A minibinder for 7-cyano-7-deazaguanine synthase, step by step

The target is 7-cyano-7-deazaguanine synthase from Carboxydothermus hydrogenoformans.

Target sequence: MEKAIVLLSAGLDSTVSLAYGVRNFQVVLGLTFNYGQKASRKEIEHSKKILDYYGIPQEVIELPFLKKITKTSLVAEDQEIPTGIDLESAAAVKTSMEKVWVPNRNGLFINIAAAYAESLGAKYIITGFNAEEAKTFSDNSREFVDAVNHALKYSTLNHVQVVSFTQNLEKSEIYRLGVELGAPLDLIWSCYYGGDEMCGVCESCLRLKRARGGN

Starting binder: GREEKLAEAEESMDWVRSATENLGDPESFPYYERYFRAAKAGDSEELLRLLREFARRPGMILFLVFLHIYKRLMPDEPEVVAAIDEVIRFARRQ

Predicted starting complex, target first:
């Protein structure tokens, strides 16, 4: 099997993408990023538990400069993360996206991962994008992945490629796939807040609830 | 409607072609493409035959992802839906 690295944030998509990846690749490393996001501690902790479930080492990548330059509610302490949004409203979803945007986030994550991948002889970077979020976060889109993979032909000697297994899946399909694969879904943390429990009201929690068949 | 689901299926097939090439699994793409053509034609017998072939072939990396996409986008044919669910249950034991 070819070697791969996984981008793991302990969310539903990244966890199920890992569960899929281990069936097809030797996943040699999980990367978890700390860029000052409110949920950073929970993402690191739960990602470690998920990686331990598969016997995969974790590397935590610190990006303090990204905290310094990010002005949106995902990082900024003086701003509230949007809650209770209408997921069927394109305007509400767009407004929520703008309030949690992190500049060049997936671009930074992928290029850092590509350096690790070349160093470790890994051909693939596994990421967890989905059809719903790709419509609002342009750094989750198929077009973004294609462009990055084109650039990686020039920036890596072994032509590292990003793989997004879940690119065309809805969150509910990703959840069912995770169940089918025996993924440790009880270990996920998808909430934008880092409280004792997932808040149940941020956009990420609302999307997870919908994916499980909840209202 | 059905027209929108078929257009989505065509966009998904373009992604599947690219993804199989990038994964080093290009030999699997003709099987996914044959399924898509049979689905467009409403050819239930061909769909059932292809689902049985998929379950037995090595190197079908996108197989479970593909089944989820096309279960959502499939014509309303109970035999095919039941066959997909059986293949998914079989794949869980792997």
């Amino acid at each position: 099997m070819e070697k791969a690295i996984v981008l793991l944030s302990a969310g539903l998509d990244s966890t199920v993408s890992l569960a899929y990846g281990v069936r097809n690749f030797q996943v040699v490393l999980g990367l978890t990023f700390n860029y000052g996001q409110k949920a950073s501690r929970k993402e690191i902790e739960h990602s470690k538990k998920i990686l331990d479930y598969y016997g995969i080492p974790q590397e935590v990548i610190e990006l303090p400069f990204l905290k310094k330059i990010t002005k949106t509610s995902l990082v900024a302490e003086d701003q509230e993360i949007p809650t209770g949004i209408d997921l069927e409203s394109a305007a509400a979803v767009k407004t929520s996206m703008e309030k949690v945007w992190v500049p060049n986030r997936n671009g930074l994550f992928i290029n850092i991962a590509a350096a690790y991948a070349e160093s470790l002889g890994a051909k693939y970077i596994i990421t967890g994008f989905n059809a719903e979020e790709a419509k609002t976060f342009s750094d989750n889109s198929r077009e973004f992945v294609d462009a990055v993979n084109h650039a990686l032909k020039y920036s890596t000697l072994n032509h590292v490629q990003v793989v997004s297994f879940t690119q065309n899946l809805e969150k509910s399909e990703i959840y069912r796939l995770g169940v089918e694969l025996g993924a440790p879904l009880d270990l996920i943390w998808s909430c934008y807040y880092g409280g004792d429990e997932m808040c149940g009201v941020c956009e990420s929690c609302l999307r997870l609830k919908r994916a499980r068949g909840g209202n | 409607g059905r027209e929108e689901k078929l257009a989505e299926a065509e966009e998904s097939m373009d992604w599947v072609r690219s993804a199989t090439e990038n994964l080093g699994d290009p030999e699997s793409f003709p099987y996914y493409e044959r399924y898509f053509r049979a689905a467009k034609a409403g050819d239930s017998e061909e769909l059932l035959r292809l689902l049985r072939e998929f379950a037995r072939r090595p190197g079908m990396i996108l197989f479970l992802v593909f089944l989820h996409i096309y279960k959502r986008l499939m014509p309303d044919e109970p035999e095919v839906v039941a066959a997909i669910d059986e293949v998914i249950r079989f794949a869980r034991r792997q």

Each variant's structure and its change in binding are computed predictions, not measurements.

Step 1. Could you say whether V65Y with R92N is a favourable change for binding the target? Prediction: no, strongly unfavourable. The binder's V65, in helix 4, originally nestles among target Y20, F165 and L169, while its R92, in helix 5, rests against target E180. The variant cannot be placed reliably on the target. Tyrosine may be too bulky for the hydrophobic space that valine fills, although the two replacements cannot be judged separately. The starting binder remains the running best.

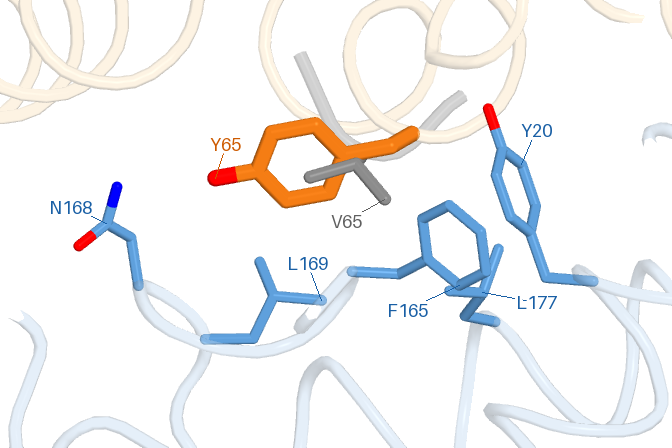
V65Y is shown with target Y20, F165, N168, L169 and L177, the old side chain in gray, the new one in orange and the target residues in blue. Only one of the repeated predictions is pictured each time, with dashes for its possible hydrogen bonds; the text counts only contacts that most of the models share.

Step 2. Rank S12L, V65T, H68Y and L73Y together against the running best: which binds more strongly? Prediction: the running best, by far. The binder adopts a different pose, in which T65 leaves valine's hydrophobic site and hydrogen-bonds to target E180 and the backbone of L177. Binder Y68 leans on target R176, giving up histidine's hydrogen bond to E180. Binder L12 makes fuller contact with target N168 than serine does, and position 73 has no lasting contact either way. The new polar contacts seem a poor exchange for the original packing.

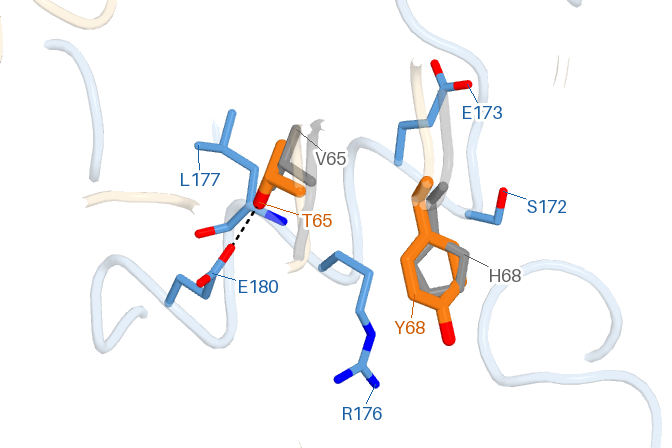
V65T and H68Y appear with target S172, E173, R176, L177 and E180, the old binder superimposed on the new pose.

Step 3. What happens to binding in the H68L variant? Prediction: it likely drops sharply. The binder's H68, in helix 4, hydrogen-bonds to target E180, which a leucine side chain cannot do, and the variant has no dependable pose. This suggests that the starting binder relies on that bond to hold its position.

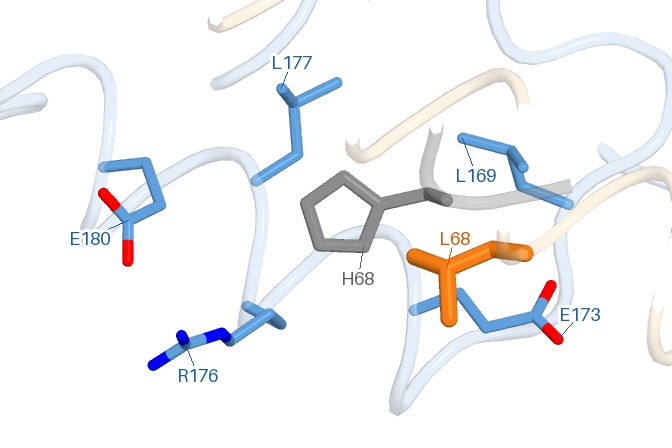
H68L is shown with target L169, E173, R176, L177 and E180.

Step 4. Would you call D14Q, W15L, L64G and I88K a favourable combination? Prediction: no, very unfavourable. In the running best, helix 1 offers D14 for a salt bridge with target R142 and lays W15 across target R142, F165, Q167 and N168. Binder L64 meets target Y20 and L177, and binder I88 meets target E180. The variant's placement is uncertain. Losing a charge pair and much nonpolar surface could explain this, as could a flexible glycine in helix 4, but no single replacement can be blamed.

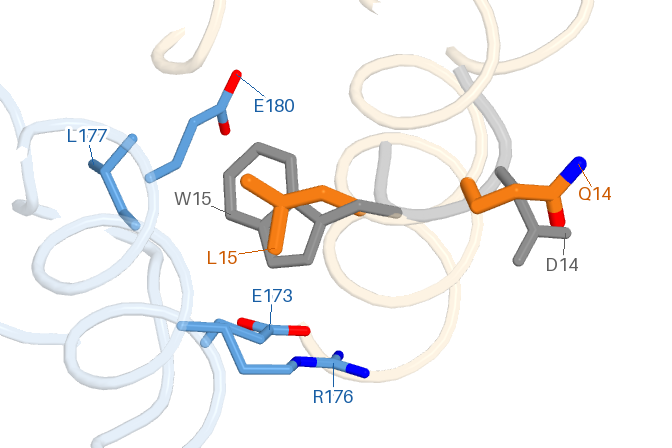
W15L and D14Q appear with target E173, R176, L177 and E180, the old binder superimposed on the new pose.

Step 5. Which binds more strongly, the running best or a variant with S12F, K40R, L62N and I69A? Prediction: the running best, by a wide margin. In helix 4, binder L62 lies against target F165, and binder I69 against target N168 and L169. The binder's S12 only grazes the target, and its K40 has no regular contact. No trustworthy pose emerges for the variant, plausibly because polar asparagine and small alanine erode the helix's hydrophobic face.

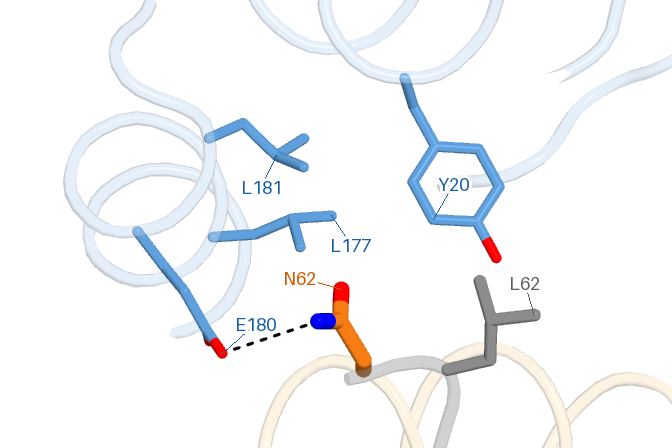
L62N appears with target Y20, L177, E180 and L181, the old binder overlaid on the new pose.

Step 6. What happens to binding when E11A accompanies H68L? Prediction: it likely falls steeply. The binder's E11, in helix 1, only brushes target R142, while its H68 supplies the hydrogen bond to target E180. As with H68L alone, the variant has no reliable placement, so alanine apparently does not make up for the missing histidine here.

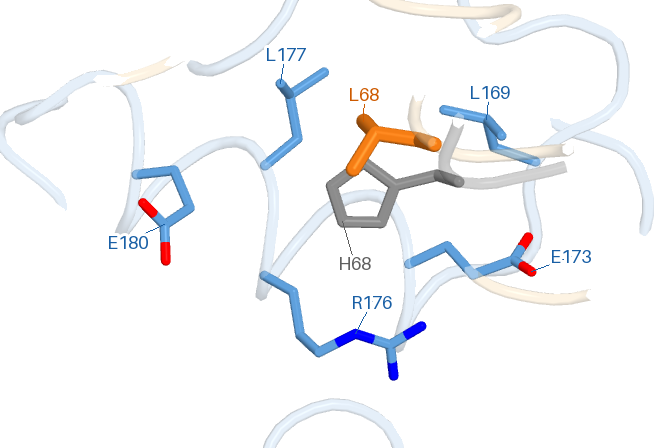
H68L is drawn among target L169, E173, R176, L177 and E180.

Step 7. Could you say whether E11A alone is favourable for binding? Prediction: no, unfavourable. Alanine brushes target R142 much as glutamate does, but contacts shift along helix 1. The binder loses the salt bridge from D14 to target R142, the backbone hydrogen bond from N22 to target Y124, and the packing of L23 against target F165. Its S18 gains a hydrogen bond to target D146. Perhaps the negative charge at position 11 helps align this helix in the starting binder, which remains the running best.

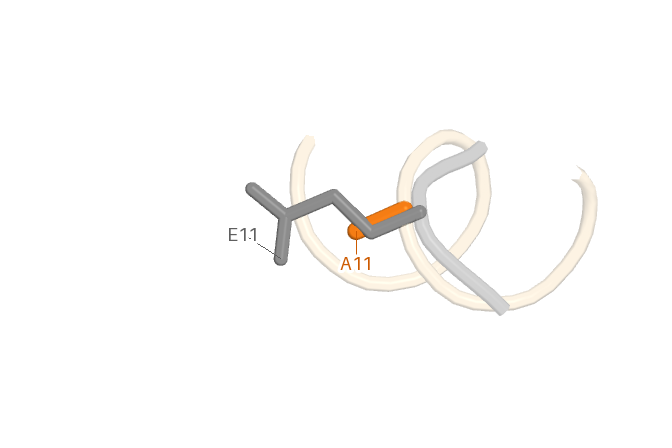
E11A is shown with no target residue near enough to draw.

Step 8. Rank S12L with V65R against the running best: which binds more strongly? Prediction: the running best, by far. Binder S12 scarcely reaches target N168, whereas binder V65 sits among target Y20, F165 and L169. The variant's pose is too uncertain to give new contacts, but a long, charged arginine probably suits that nonpolar site badly. Tyrosine, threonine and arginine at position 65 all occur in much poorer variants, though always alongside other replacements.

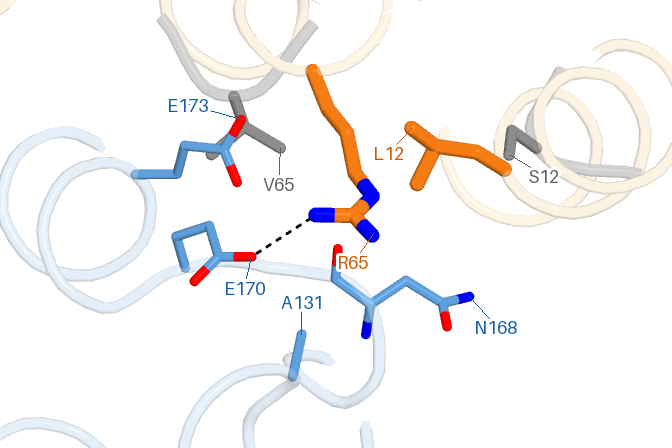
V65R and S12L appear with target A131, N168, E170 and E173, the old binder overlaid on the new pose.

Step 9. What happens to binding with S18T, F63L, K71R and R92A? Prediction: it likely goes up. In helix 1, binder T18 hydrogen-bonds to target R142, which serine only skims. In helix 5, A92 keeps the contact with target E180 and adds a backbone hydrogen bond to target R23. Binder R71 reaches target R176 despite their like charges, and the unchanged binder D85 gains a salt bridge to that same arginine. Position 63 still just grazes target Y20. The added polar contacts may secure both flanks of the interface, though the credit cannot be divided. This variant becomes the running best.

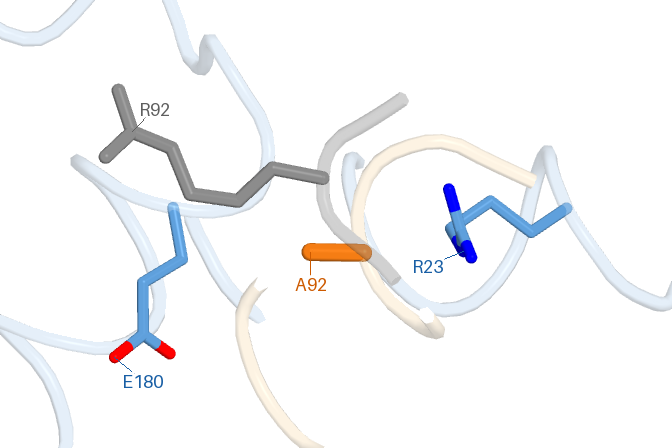
R92A is shown with target R23 and E180.

Step 10. Is I61R with L64P a favourable change? Prediction: no, unfavourable. In the loop before helix 4, binder R61 keeps the backbone hydrogen bond to target Y20 but loses isoleucine's packing against target N24. Binder P64 retains little of leucine's contact with target Y20 and L177 and loses its backbone hydrogen bond to Y20, possibly because proline has no amide hydrogen. Contacts along helix 1 also rearrange, and binder D14 loses its salt bridge. Neither replacement is kept.

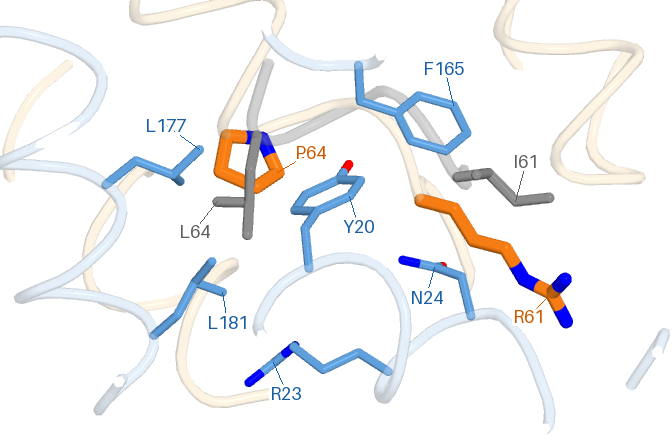
L64P and I61R are shown with target Y20, R23, N24, F165, L177 and L181.

Step 11. Rank E11A with H68L, made on the current running best, against that design: which binds more strongly? Prediction: the variant appears stronger. Binder H68 here touches target R176 and L177 and hydrogen-bonds to E180. Leucine gives up the bond, keeps the other two contacts and adds target L169, extending the hydrophobic packing. Position 11 remains marginal, and binder R71 stops resting on target R176. The same pair fares badly in step 6, so the replacements from step 9 change its effect, perhaps by anchoring the binder well enough to spare the hydrogen bond. Both E11A and H68L join the running best.

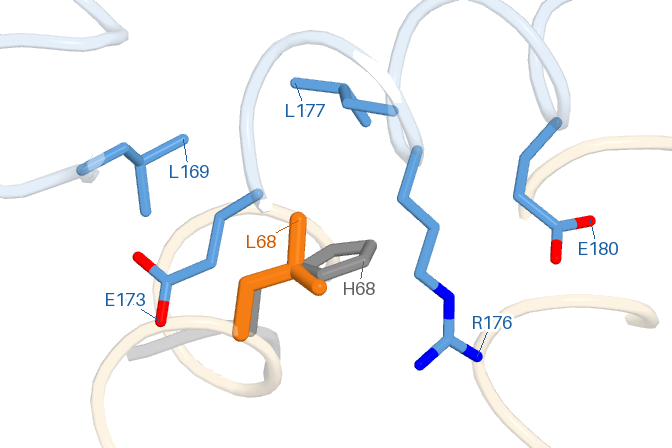
H68L is seen beside target L169, E173, R176, L177 and E180.

Step 12. What happens to binding in the A91K variant? Prediction: it likely rises. At this helix 5 position, lysine makes the same backbone hydrogen bond to target R23 as alanine. Elsewhere, the hydrogen bond from binder T18 to target R142, which comes and goes between models, reappears. The local contacts do not explain the gain. A91K is carried forward.

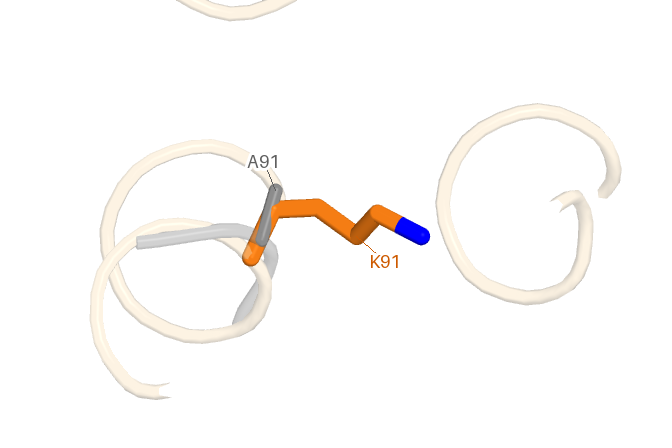
A91K is shown with no target residue close enough to include.

Step 13. Could you say whether Y70M with R71K is favourable for binding? Prediction: neutral, neither favourable nor harmful. In helix 4, position 70 makes no consistent contact with either side chain, and position 71 keeps a positive charge near target R176. Binder N22 gains a hydrogen bond to target Q161, while binder R89 brings another positive charge near target R176. The binder's V65 and L68 lose touch with target F165 and R176, respectively. These shifts may roughly cancel, and the running best is unchanged.

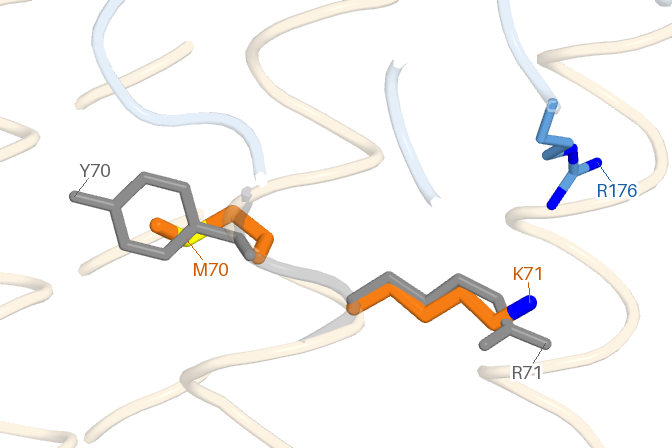
R71K and Y70M are shown with target R176.

Step 14. Which binds more strongly, a variant with D14Q, T18Q, L68N and R72H, or the running best? Prediction: the running best, by a wide margin. Binder D14 and T18 both hold target R142, and binder L68 fits against target L169, R176 and L177. Binder R72 forms salt bridges with target E170 and E173 and hydrogen-bonds to the backbone of N168. The variant cannot be placed with confidence, plausibly because it removes complementary charges and makes a hydrophobic contact polar all at once.

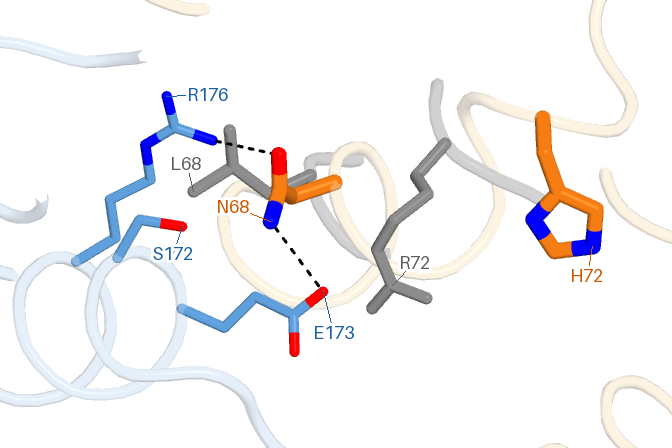
L68N and R72H appear with target S172, E173 and R176, the old binder superimposed on the new pose.

The best design overall comes from step 12 and carries E11A, S18T, F63L, H68L, K71R, A91K and R92A. Its interface is modelled with confidence, and it is predicted to bind far better than the start.

Final binder: GREEKLAEAEASMDWVRTATENLGDPESFPYYERYFRAAKAGDSEELLRLLREFARRPGMILLLVFLLIYRRLMPDEPEVVAAIDEVIRFKARQ

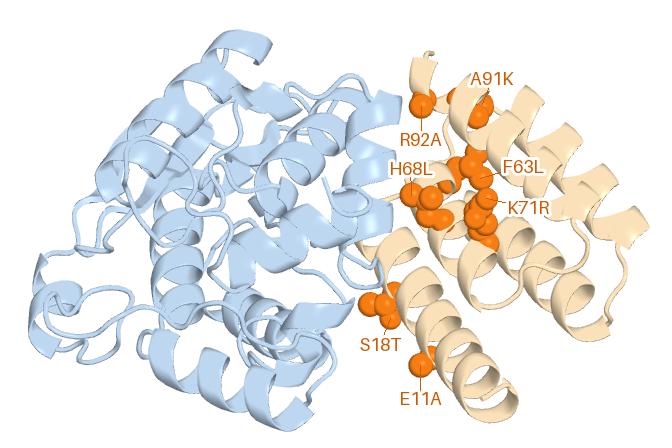
The final complex shows the target in pale blue and the binder in pale orange, with orange spheres for side chains that differ from the start.

For this target, the predictions favour an aliphatic face on binder helix 4. Its L62, L64, V65, L68 and I69 cover the target patch formed by Y20, F165, L169 and L177, with L23 contributing from helix 1 and I61 from the loop. Position 68 depends on context: histidine is preferred in the starting binder, while leucine, paired with E11A, is favoured once the step 9 replacements are present.

Around that face, the favoured binder meets target R142 with acidic D14, aromatic W15 and hydrogen-bonding T18. It sets basic R72 against target E170 and E173, and acidic D85 against target R176, while its K91 and A92 reach target R23 through their backbones. The predictions argue against bulky or polar residues at binder position 65, glycine or proline at 64, asparagine at 62 or 68, smaller side chains at 15 or 69, and loss of charge at 14 or 72. Each of those cautions is an inference from variants carrying several replacements.